# Side chain by side chain: a minibinder for a PaaI family thioesterase

Our target is a PaaI family thioesterase from Planctomycetota.

Target sequence: MTAESTPNNPPPQRDWAQNRFATLLHLPPLEMRDGGARMEFVVEEIHLRPGGVVHGGVFATVLDTVTGYVGYIVGPPNHEVLTMQLNVNMTSTAKLGDRLIATAKALHSGRRTAVVHGELRRDDGKLLATGSATLFYVKGEISS

Starting minibinder: PKELEELLAVLNPDDAAVVRKVADYLEKQPGGYSLKYEFEDGEVKAYFFNANGQHVITLVFPV

Folding the sequences together gives this model.
């Protein structure tokens, strides 16, 4: 046993609470309350597409992240959650320095599937995008 | 952990179950986890950190 076998090294393998893609994009950890999820972040240069507005893929990634976490929390134990469909409607753009708030809440949760609604808003309440995720539950290879 | 037991003692059973689900998952990860919590404005916020000290999720409950 090596109590500090990898200090300062990233933990290995599987950590559903650490989304490495979200970390790469400088997205913060989620806040979970009342069965819903919330993520708040400030737009940085890495989020921008040519032309200086936030890349639509960032909106999609954020919405996939918050809806997926909700699906995990409301779902059965010892199951992974997979996004089977993500629909994103982008209604407004965002720019460098904007503070964005993503929220998600389950509309339906069953034994095999969940439907989760997500929204992305600027901190003044302006809607920037909506998301609708259909999620599928599969038994994990290892108890997760 | 002492913090987990303290947190569970102030939560209703449904909220405690959510905390246990997250804690059980993180306990299985290499190096385990740590937990800090605070009370503010009628809520408790529980912050979970992985073995590297990185914040991984916050759970918020009314109290």
């Amino acid at each position: 046993m090596t109590a500090e076998s990898t200090p300062n090294n990233p933990p290995p393998q599987r950590d559903w609470a650490q989304n490495r893609f979200a970390t790469l994009l400088h997205l913060p950890p989620l806040e979970m309350r009342d069965g819903g999820a919330r993520m708040e972040f400030v737009v940085e240069e890495i989020h921008l597409r040519p032309g200086g507005v936030v890349h639509g893929g960032v909106f999609a990634t954020v919405l996939d992240t918050v809806t997926g976490y909700v699906g995990y929390i409301v779902g059965p134990p010892n199951h992974e959650v997979l996004t089977m469909q993500l629909n994103v409607n982008m209604t407004s753009t965002a720019k460098l320095g904007d503070r964005l708030i993503a929220t998600a809440k389950a509309l339906h949760s069953g034994r095999r599937t969940a439907v989760v609604h997500g929204e992305l808003r600027r901190d003044d309440g302006k809607l920037l995008a909506t998301g609708s995720a259909t999620l599928f539950y599969v038994k994990g290879e290892i108890s997760s | 952990p002492k913090e987990l037991e303290e947190l569970l003692a102030v939560l209703n059973p449904d909220d405690a179950a959510v905390v246990r689900k997250v804690a059980d998952y993180l306990e299985k990860q290499p190096g385990g986890y740590s937990l800090k919590y605070e009370f503010e404005d009628g809520e408790v916020k529980a912050y979970f950190f992985n073995a590297n000290g990185q914040h991984v999720i916050t759970l918020v409950f009314p109290v």

Nobody measured binding here, and every structure and effect we discuss is a computed prediction.

## Round 1: V19->A + Y25->D

We begin with V19->A + Y25->D, both in the binder's second helix, and the pair ranks higher than the starting design. Position 19 has no lasting contact with the target as either valine or alanine. At position 25, the tyrosine lies against target D15 and hydrogen-bonds to the backbone of target R14. The aspartate keeps a bond to that backbone and rests against target P12 instead.

A small acidic residue may well suit a spot beside an arginine, but the substitutions arrive together, so we cannot divide the credit. Both go forward in the parent, our name for the best design so far.

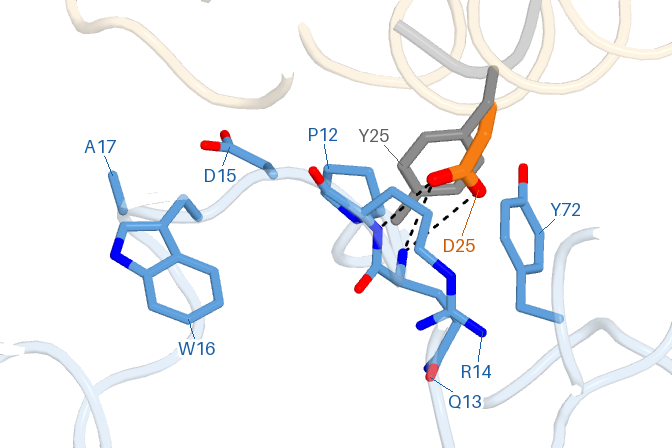
Y25->D near target P12, R14, D15 and Y72, with the old side chain in gray, the new one in orange and target residues in blue. In every panel, a dashed line is a polar contact in that particular model; the text counts only contacts that most of the models share.

## Round 2: V60->W

Next comes V60->W, in the binder's third strand, and it is predicted to bind far worse. In the parent, this valine sits against target E31 and R33 while its backbone hydrogen-bonds to that of target M32. With tryptophan, the binder can no longer be placed reliably on the target. Paired backbones leave a side chain little freedom to move away, so the indole is probably too bulky here. We keep the parent.

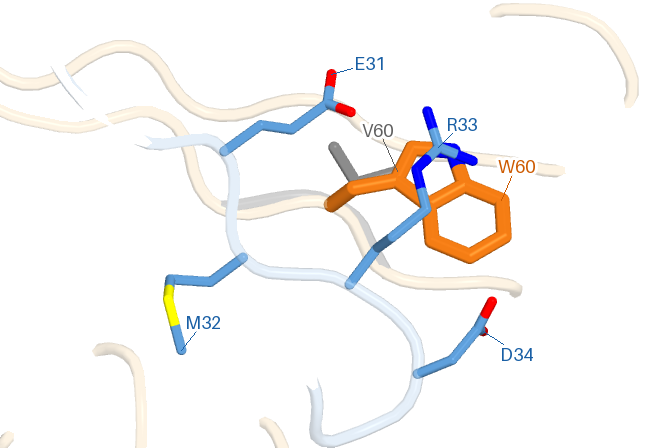
V60->W, superimposed on the parent's pose, beside target E31, M32, R33 and D34.

## Round 3: N50->Q + V60->A

The calculation strongly disfavors N50->Q + V60->A. The parent's N50, in a loop, hydrogen-bonds to target D15, and its V60 lies against target E31 and R33. The variant has no dependable docked arrangement for us to inspect. Glutamine might carry the amide past its partner, and alanine might leave too little side chain for packing. Either could be responsible, and neither is kept.

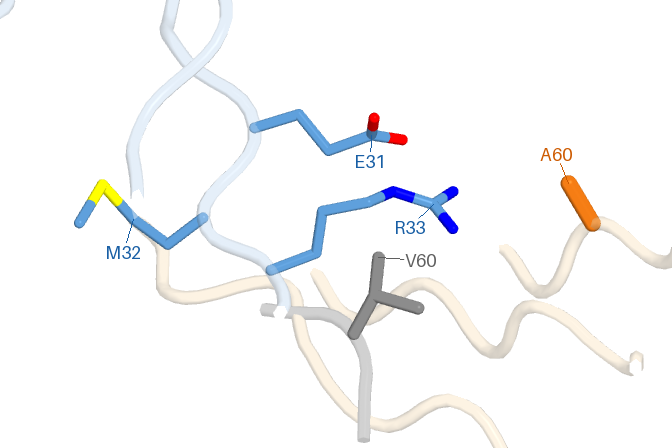
V60->A, overlaid on the parent's pose, with target E31, M32 and R33.

## Round 4: E40->K

Now we reverse a charge in the binder's first strand with E40->K, and predicted affinity rises sharply. Notice that neither side chain holds a steady contact with the target. The differences appear elsewhere: binder K21 gains packing against target I73 and P77, binder V22 meets target Y72, and binder D25 leaves target P12.

The new charge may improve the overall electrostatics or settle the binder's own fold, but no direct contact explains the gain. K40 joins the parent.

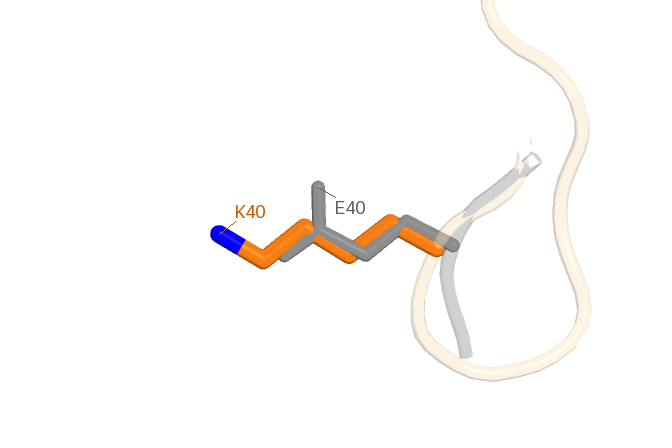
E40->K, with no target residue near enough to be drawn.

## Round 5: K21->A + D25->G

With K21->A + D25->G, both in the second helix, the design ranks far lower. Consider what these side chains do in the current parent. K21 hydrogen-bonds to the backbone of target Y72, I73 and G75 and packs against Y72, I73 and P77. D25 forms a salt bridge with target R14 and both touches and hydrogen-bonds to target Y72.

Alanine keeps none of this, and glycine only grazes target P12. The binder shifts, and its V18, V22 and Q29 lose their contacts too. The helix seems to have lost its anchoring, and glycine may also weaken the helix itself. The parent stands.

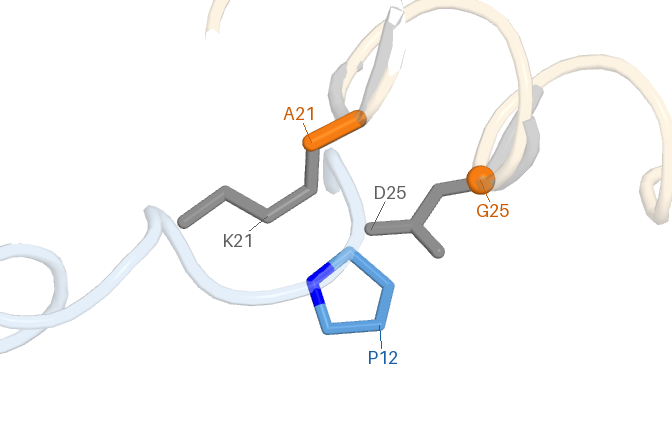
K21->A + D25->G near target P12, with the parent binder superimposed on the new pose.

## Round 6: N50->R + V56->L

For N50->R + V56->L, predicted affinity falls steeply. In the parent, binder N50 hydrogen-bonds to target D15, and binder V56, in the third strand, rests against target D15 and W16. You might expect an arginine to welcome a nearby aspartate, yet the calculation finds no convincing placement for this variant. Two larger side chains may crowd the same patch, although we cannot separate their effects. Both are dropped.

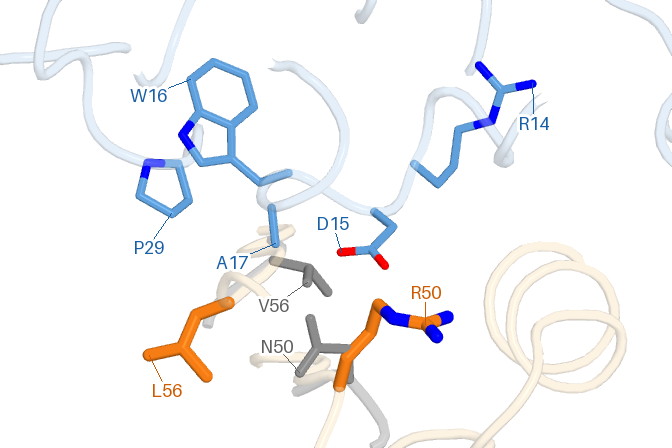
N50->R + V56->L, laid over the parent's pose, near target R14, D15, W16, A17 and P29.

## Round 7: Q29->L + V60->I

The pair Q29->L + V60->I is favored by the calculation. In the loop after the binder's second helix, glutamine 29 touches target P12 and D15, while leucine touches only D15. Isoleucine 60 preserves the valine's packing against target E31 and R33 and its backbone bond to target M32. Elsewhere, binder K45 loses both a salt bridge with target E31 and a like-charge approach to target R33, and binder V56 leaves target W16.

Isoleucine retains the beta branching that suits a strand and adds a little bulk, which may improve the fit. The leucine could equally be contributing. We carry both forward.

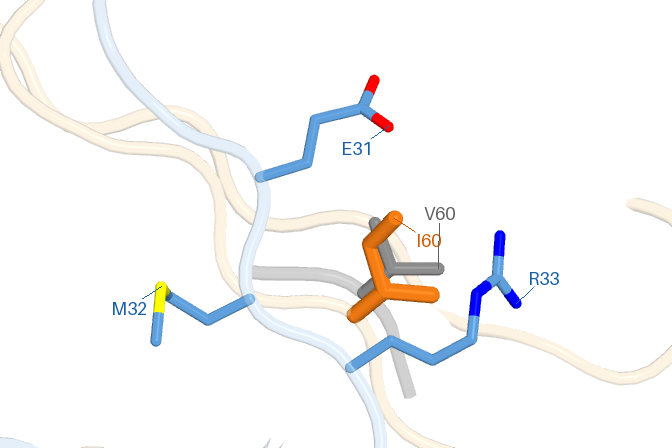
V60->I alongside target E31, M32 and R33.

## Round 8: K28->D

Back in the second helix, K28->D is predicted to bind much worse. The lysine only brushes target N78, and the aspartate only brushes target R14, so the local contacts tell us little. Farther along the helix, however, binder V18 loses target I73, and binder K21 loses its packing against target Y72 and P77. Perhaps the charge reversal changes how the whole helix sits. K28 stays.

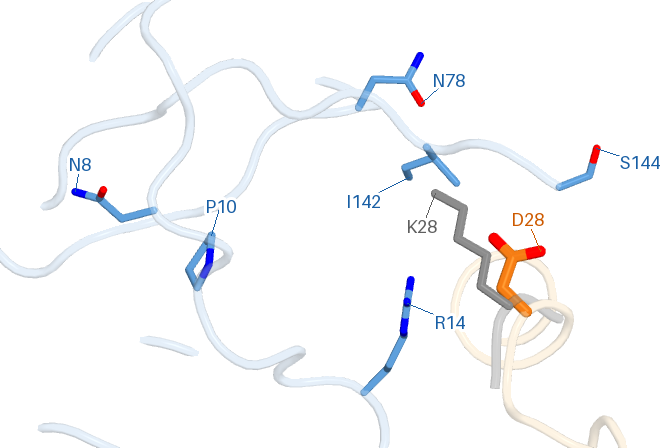
K28->D, with target residues including P10, R14 and N78.

## Round 9: E43->Y + I60->M

Here we make E43->Y + I60->M, and the variant ranks far below the parent. Binder E43, in the second strand, forms a salt bridge with target R33. The tyrosine instead lies against R33 and hydrogen-bonds to target D34. Methionine keeps the same partners as isoleucine, and binder K45 regains its salt bridge with target E31.

So new contacts need not mean a better design. The charge pair with R33 may be worth more than its replacements, or flexible methionine may support the strand less well. We take neither substitution.

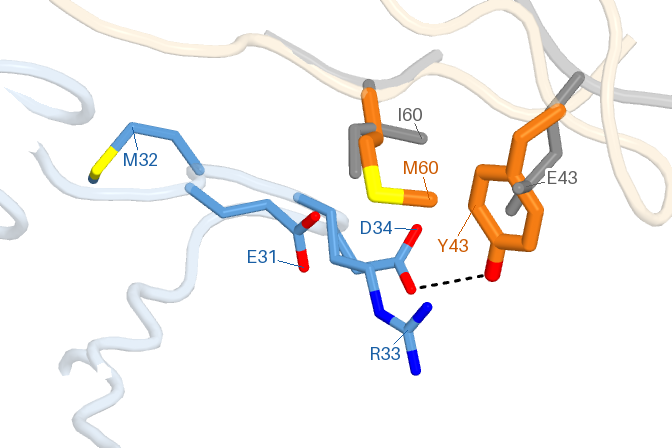
E43->Y + I60->M across from target E31, M32, R33 and D34.

## Round 10: K21->L

The single substitution K21->L brings a large fall in predicted affinity. The parent's lysine reaches the backbone of target Y72, I73 and G75, where a target helix ends. Such an end exposes carbonyl oxygens, natural partners for a positively charged amino group. Leucine offers hydrocarbon for packing, but its side chain cannot donate a hydrogen bond, and the variant has no trustworthy bound position. The likely lesson is that the lysine's tip matters, and we retain it.

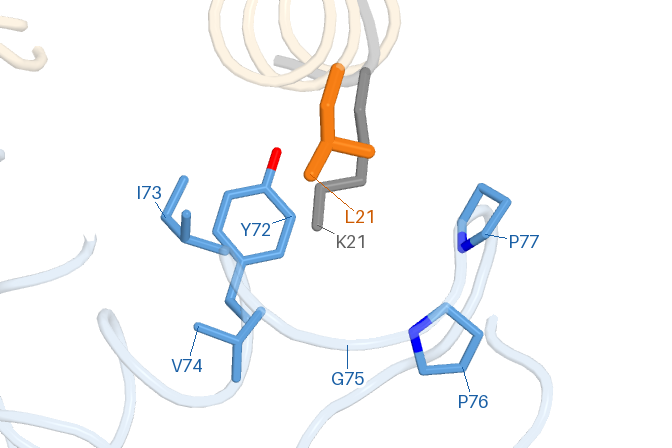
K21->L beside the target stretch from Y72 to P77.

## Round 11: L29->Y + E43->S

L29->Y + E43->S is heavily disfavored by the calculation. Tyrosine 29 keeps the leucine's contact with target D15 and adds target P12. Serine 43 still hydrogen-bonds to target R33, but the salt bridge is gone. Meanwhile, binder V56 picks up target A17, and binder N50 loses its hydrogen bond to target D15.

As in round 9, removing the charge at position 43 accompanies a large loss, and again a second substitution clouds the cause. The parent is unchanged.

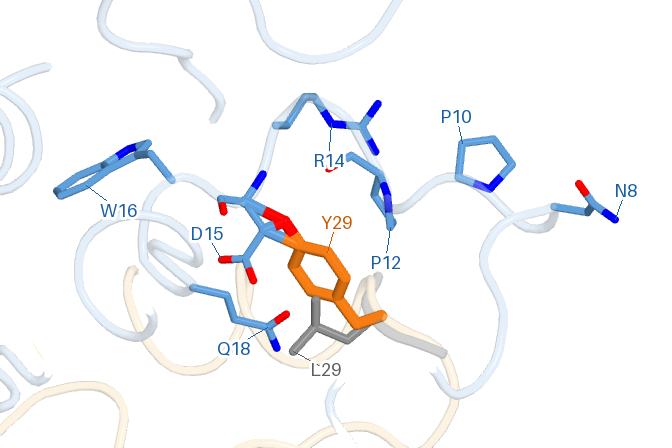
L29->Y among target residues including P12, R14, D15 and W16.

## Round 12: L26->S

What about L26->S, in the second helix? It ranks much lower. The leucine lies against target R14, whereas serine makes no persistent contact with the target. Remember that arginine has a hydrocarbon stem as well as a charged tip, so a nonpolar neighbor can suit it. Losing that packing is a plausible cause, as is serine's weaker preference for helices. We stay with leucine.

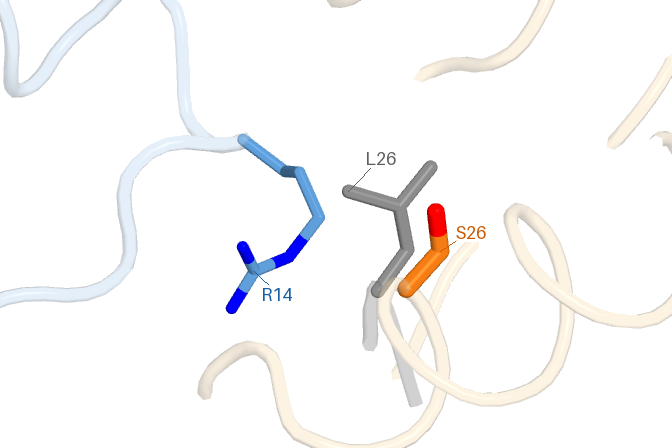
L26->S next to target R14.

## Round 13: L26->Y + L29->E

Predicted affinity drops a long way with L26->Y + L29->E. Position 26 trades its packing against target R14 for a hydrogen bond to that residue's backbone and contact with target D15. At position 29, a leucine resting against D15 becomes a glutamate, bringing negative charges close together. Repulsion is a reasonable suspect, although the altered packing at 26 may cost something too. Neither substitution goes forward.

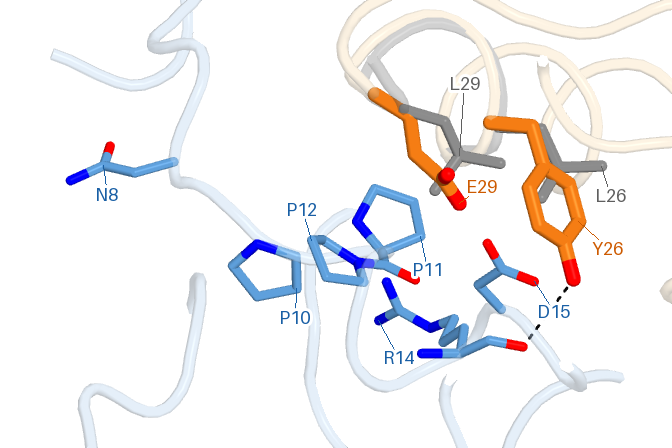
L26->Y + L29->E near target residues including P12, R14 and D15.

## Round 14: L29->F + T58->V

We turn to L29->F + T58->V, which is predicted to bind far worse than the parent. Phenylalanine touches target D15 as leucine does. In the third strand, valine 58 keeps the threonine's backbone hydrogen bonds to target L30 and M32 and its packing against target E31.

The contacts therefore do not explain the loss. The aromatic ring may fit less comfortably, or the threonine hydroxyl may be useful in these polar surroundings. We set the pair aside.

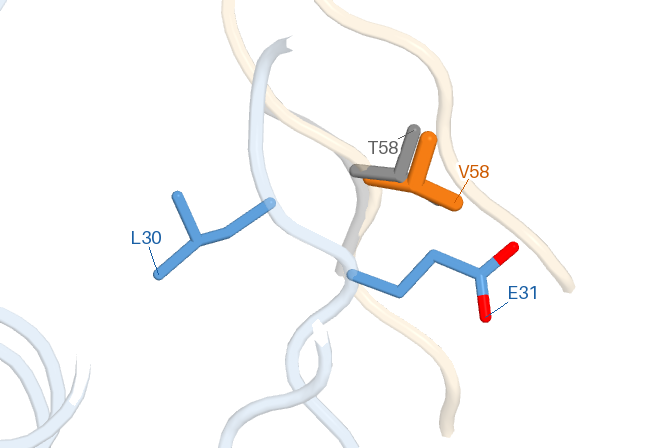
T58->V opposite target L30 and E31.

## Round 15: L29->E + I60->V

The combination L29->E + I60->V ranks far lower. Glutamate 29 touches target P12 and D15, with its charge close to that of D15. Valine 60 keeps the isoleucine's contacts, and the features lost in round 7 return: binder K45 pairs with target E31 and approaches target R33, and binder V56 meets target W16.

Earlier parents accommodate valine, so suspicion leans toward the glutamate, but this pair cannot settle the matter. We keep L29 and I60.

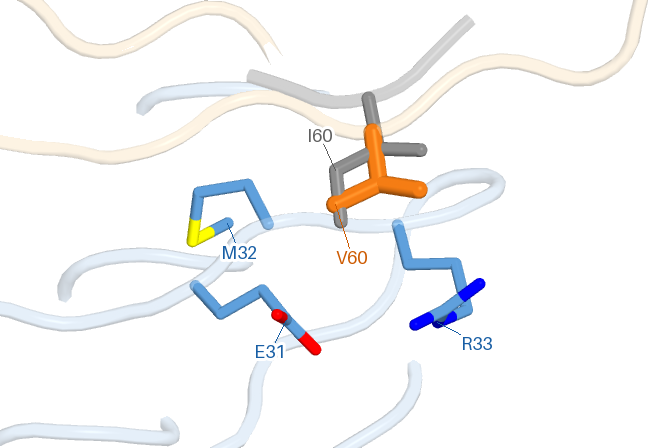
I60->V with target E31, M32 and R33.

## Round 16: L29->E

Now L29->E comes alone, and the calculation strongly disfavors it. The glutamate gains a hydrogen bond to target Q18, but gives up the leucine's packing against target D15 and puts a like charge beside it.

This substitution is thus enough to cause a large predicted loss, and it could account for much of rounds 13 and 15. The acids approach each other in all three variants, making repulsion the most consistent reading. The parent remains as it is.

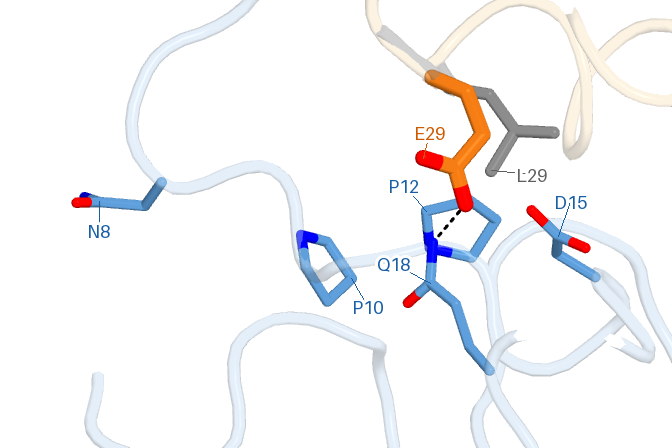
L29->E near target residues including P12, D15 and Q18.

## Round 17: D25->P + I57->E

With D25->P + I57->E, predicted binding is much weaker. Proline 25 still touches target R14 but loses the aspartate's packing and hydrogen bond with target Y72. In the third strand, isoleucine 57 lies against target M32 and Y69; glutamate keeps Y69 and hydrogen-bonds to it, but loses M32.

Elsewhere, binder K21 gains a backbone hydrogen bond with target Y72 and leaves target P77, binder V22 leaves Y72, and binder V56 meets target W16. Proline probably strains the helix, and a charge may be costly in the largely nonpolar site at 57. Both are discarded.

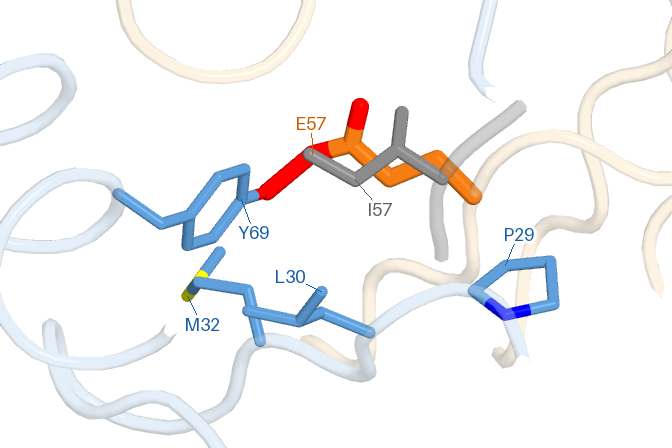
I57->E among target P29, L30, M32 and Y69.

## Round 18: K21->I + I60->Y

The variant K21->I + I60->Y ranks far beneath the parent. No reliable complex emerges, so we reason from the parent's contacts. Isoleucine 21 cannot supply the lysine's hydrogen bonds to the backbone of target Y72, I73 and G75. Tyrosine 60 would bring a large ring to the site beside target E31 and R33. These changes echo rounds 10 and 2, and either might be enough. Neither is adopted.

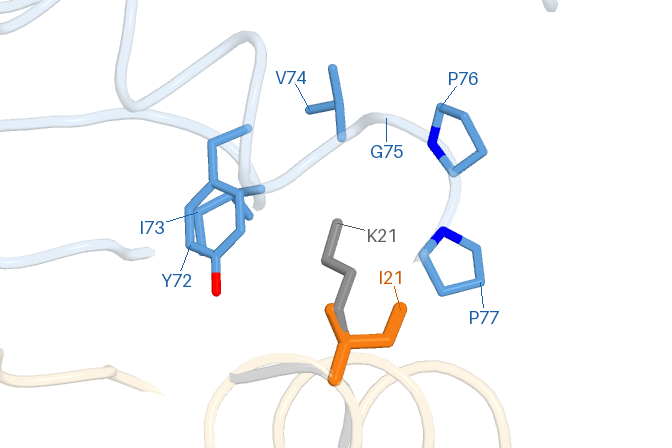
K21->I, superimposed on the parent's pose, beside target Y72 through P77.

## What this target wants from a binder

Our best design is the parent that emerges from round 7, carrying V19->A + Y25->D + Q29->L + E40->K + V60->I. It ranks far higher than the start, and its interface is predicted with confidence.

Final sequence: PKELEELLAVLNPDDAAVARKVADDLEKLPGGYSLKYEFKDGEVKAYFFNANGQHVITLIFPV

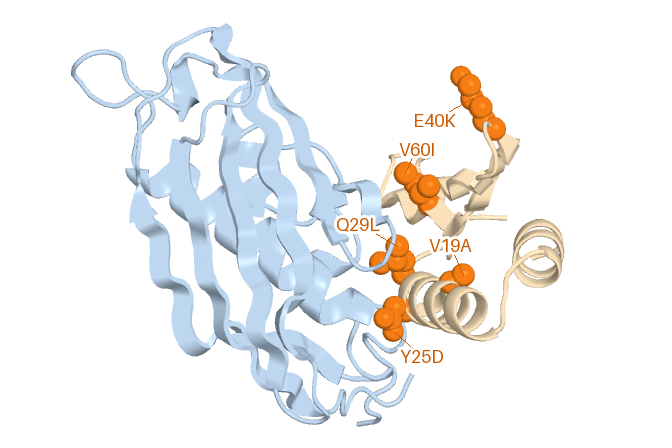
The whole final complex, with the target in pale blue, the binder in pale orange and side chains that differ from the start as orange spheres.

So what should we take home? First, the predictions favor a binder strand paired with the backbone of target L30 and M32, here through T58 and I60. Nonpolar binder I57 and L59 cover M32, with I57 also reaching target Y69 and binder H55 meeting target P29. Position 60 appears to suit a medium, beta-branched side chain. Nearby, the favored designs keep an acid at binder 43 facing target R33, although its contribution is never isolated.

Second, they favor a lysine at binder 21, bonding to the target backbone at Y72, I73 and G75. Around it, binder V18 and V22 pack against target I73 and Y72, binder D25 lies between target R14 and Y72, and binder L26 gives R14 a nonpolar neighbor. Beside target D15, the best arrangement uses uncharged residues, binder L29 and N50. Lysine is also preferred to the acids compared at binder 28 and 40, despite little or no direct contact.

Finally, the predictions argue most directly against a bulky aromatic at binder 60, a purely nonpolar side chain at 21, serine at 26, and a negative charge at 28 or 29. The evidence against glycine or proline at 25, longer side chains at 50, aromatics at 29 and a charge at 57 comes only from paired substitutions, so we hold it more loosely.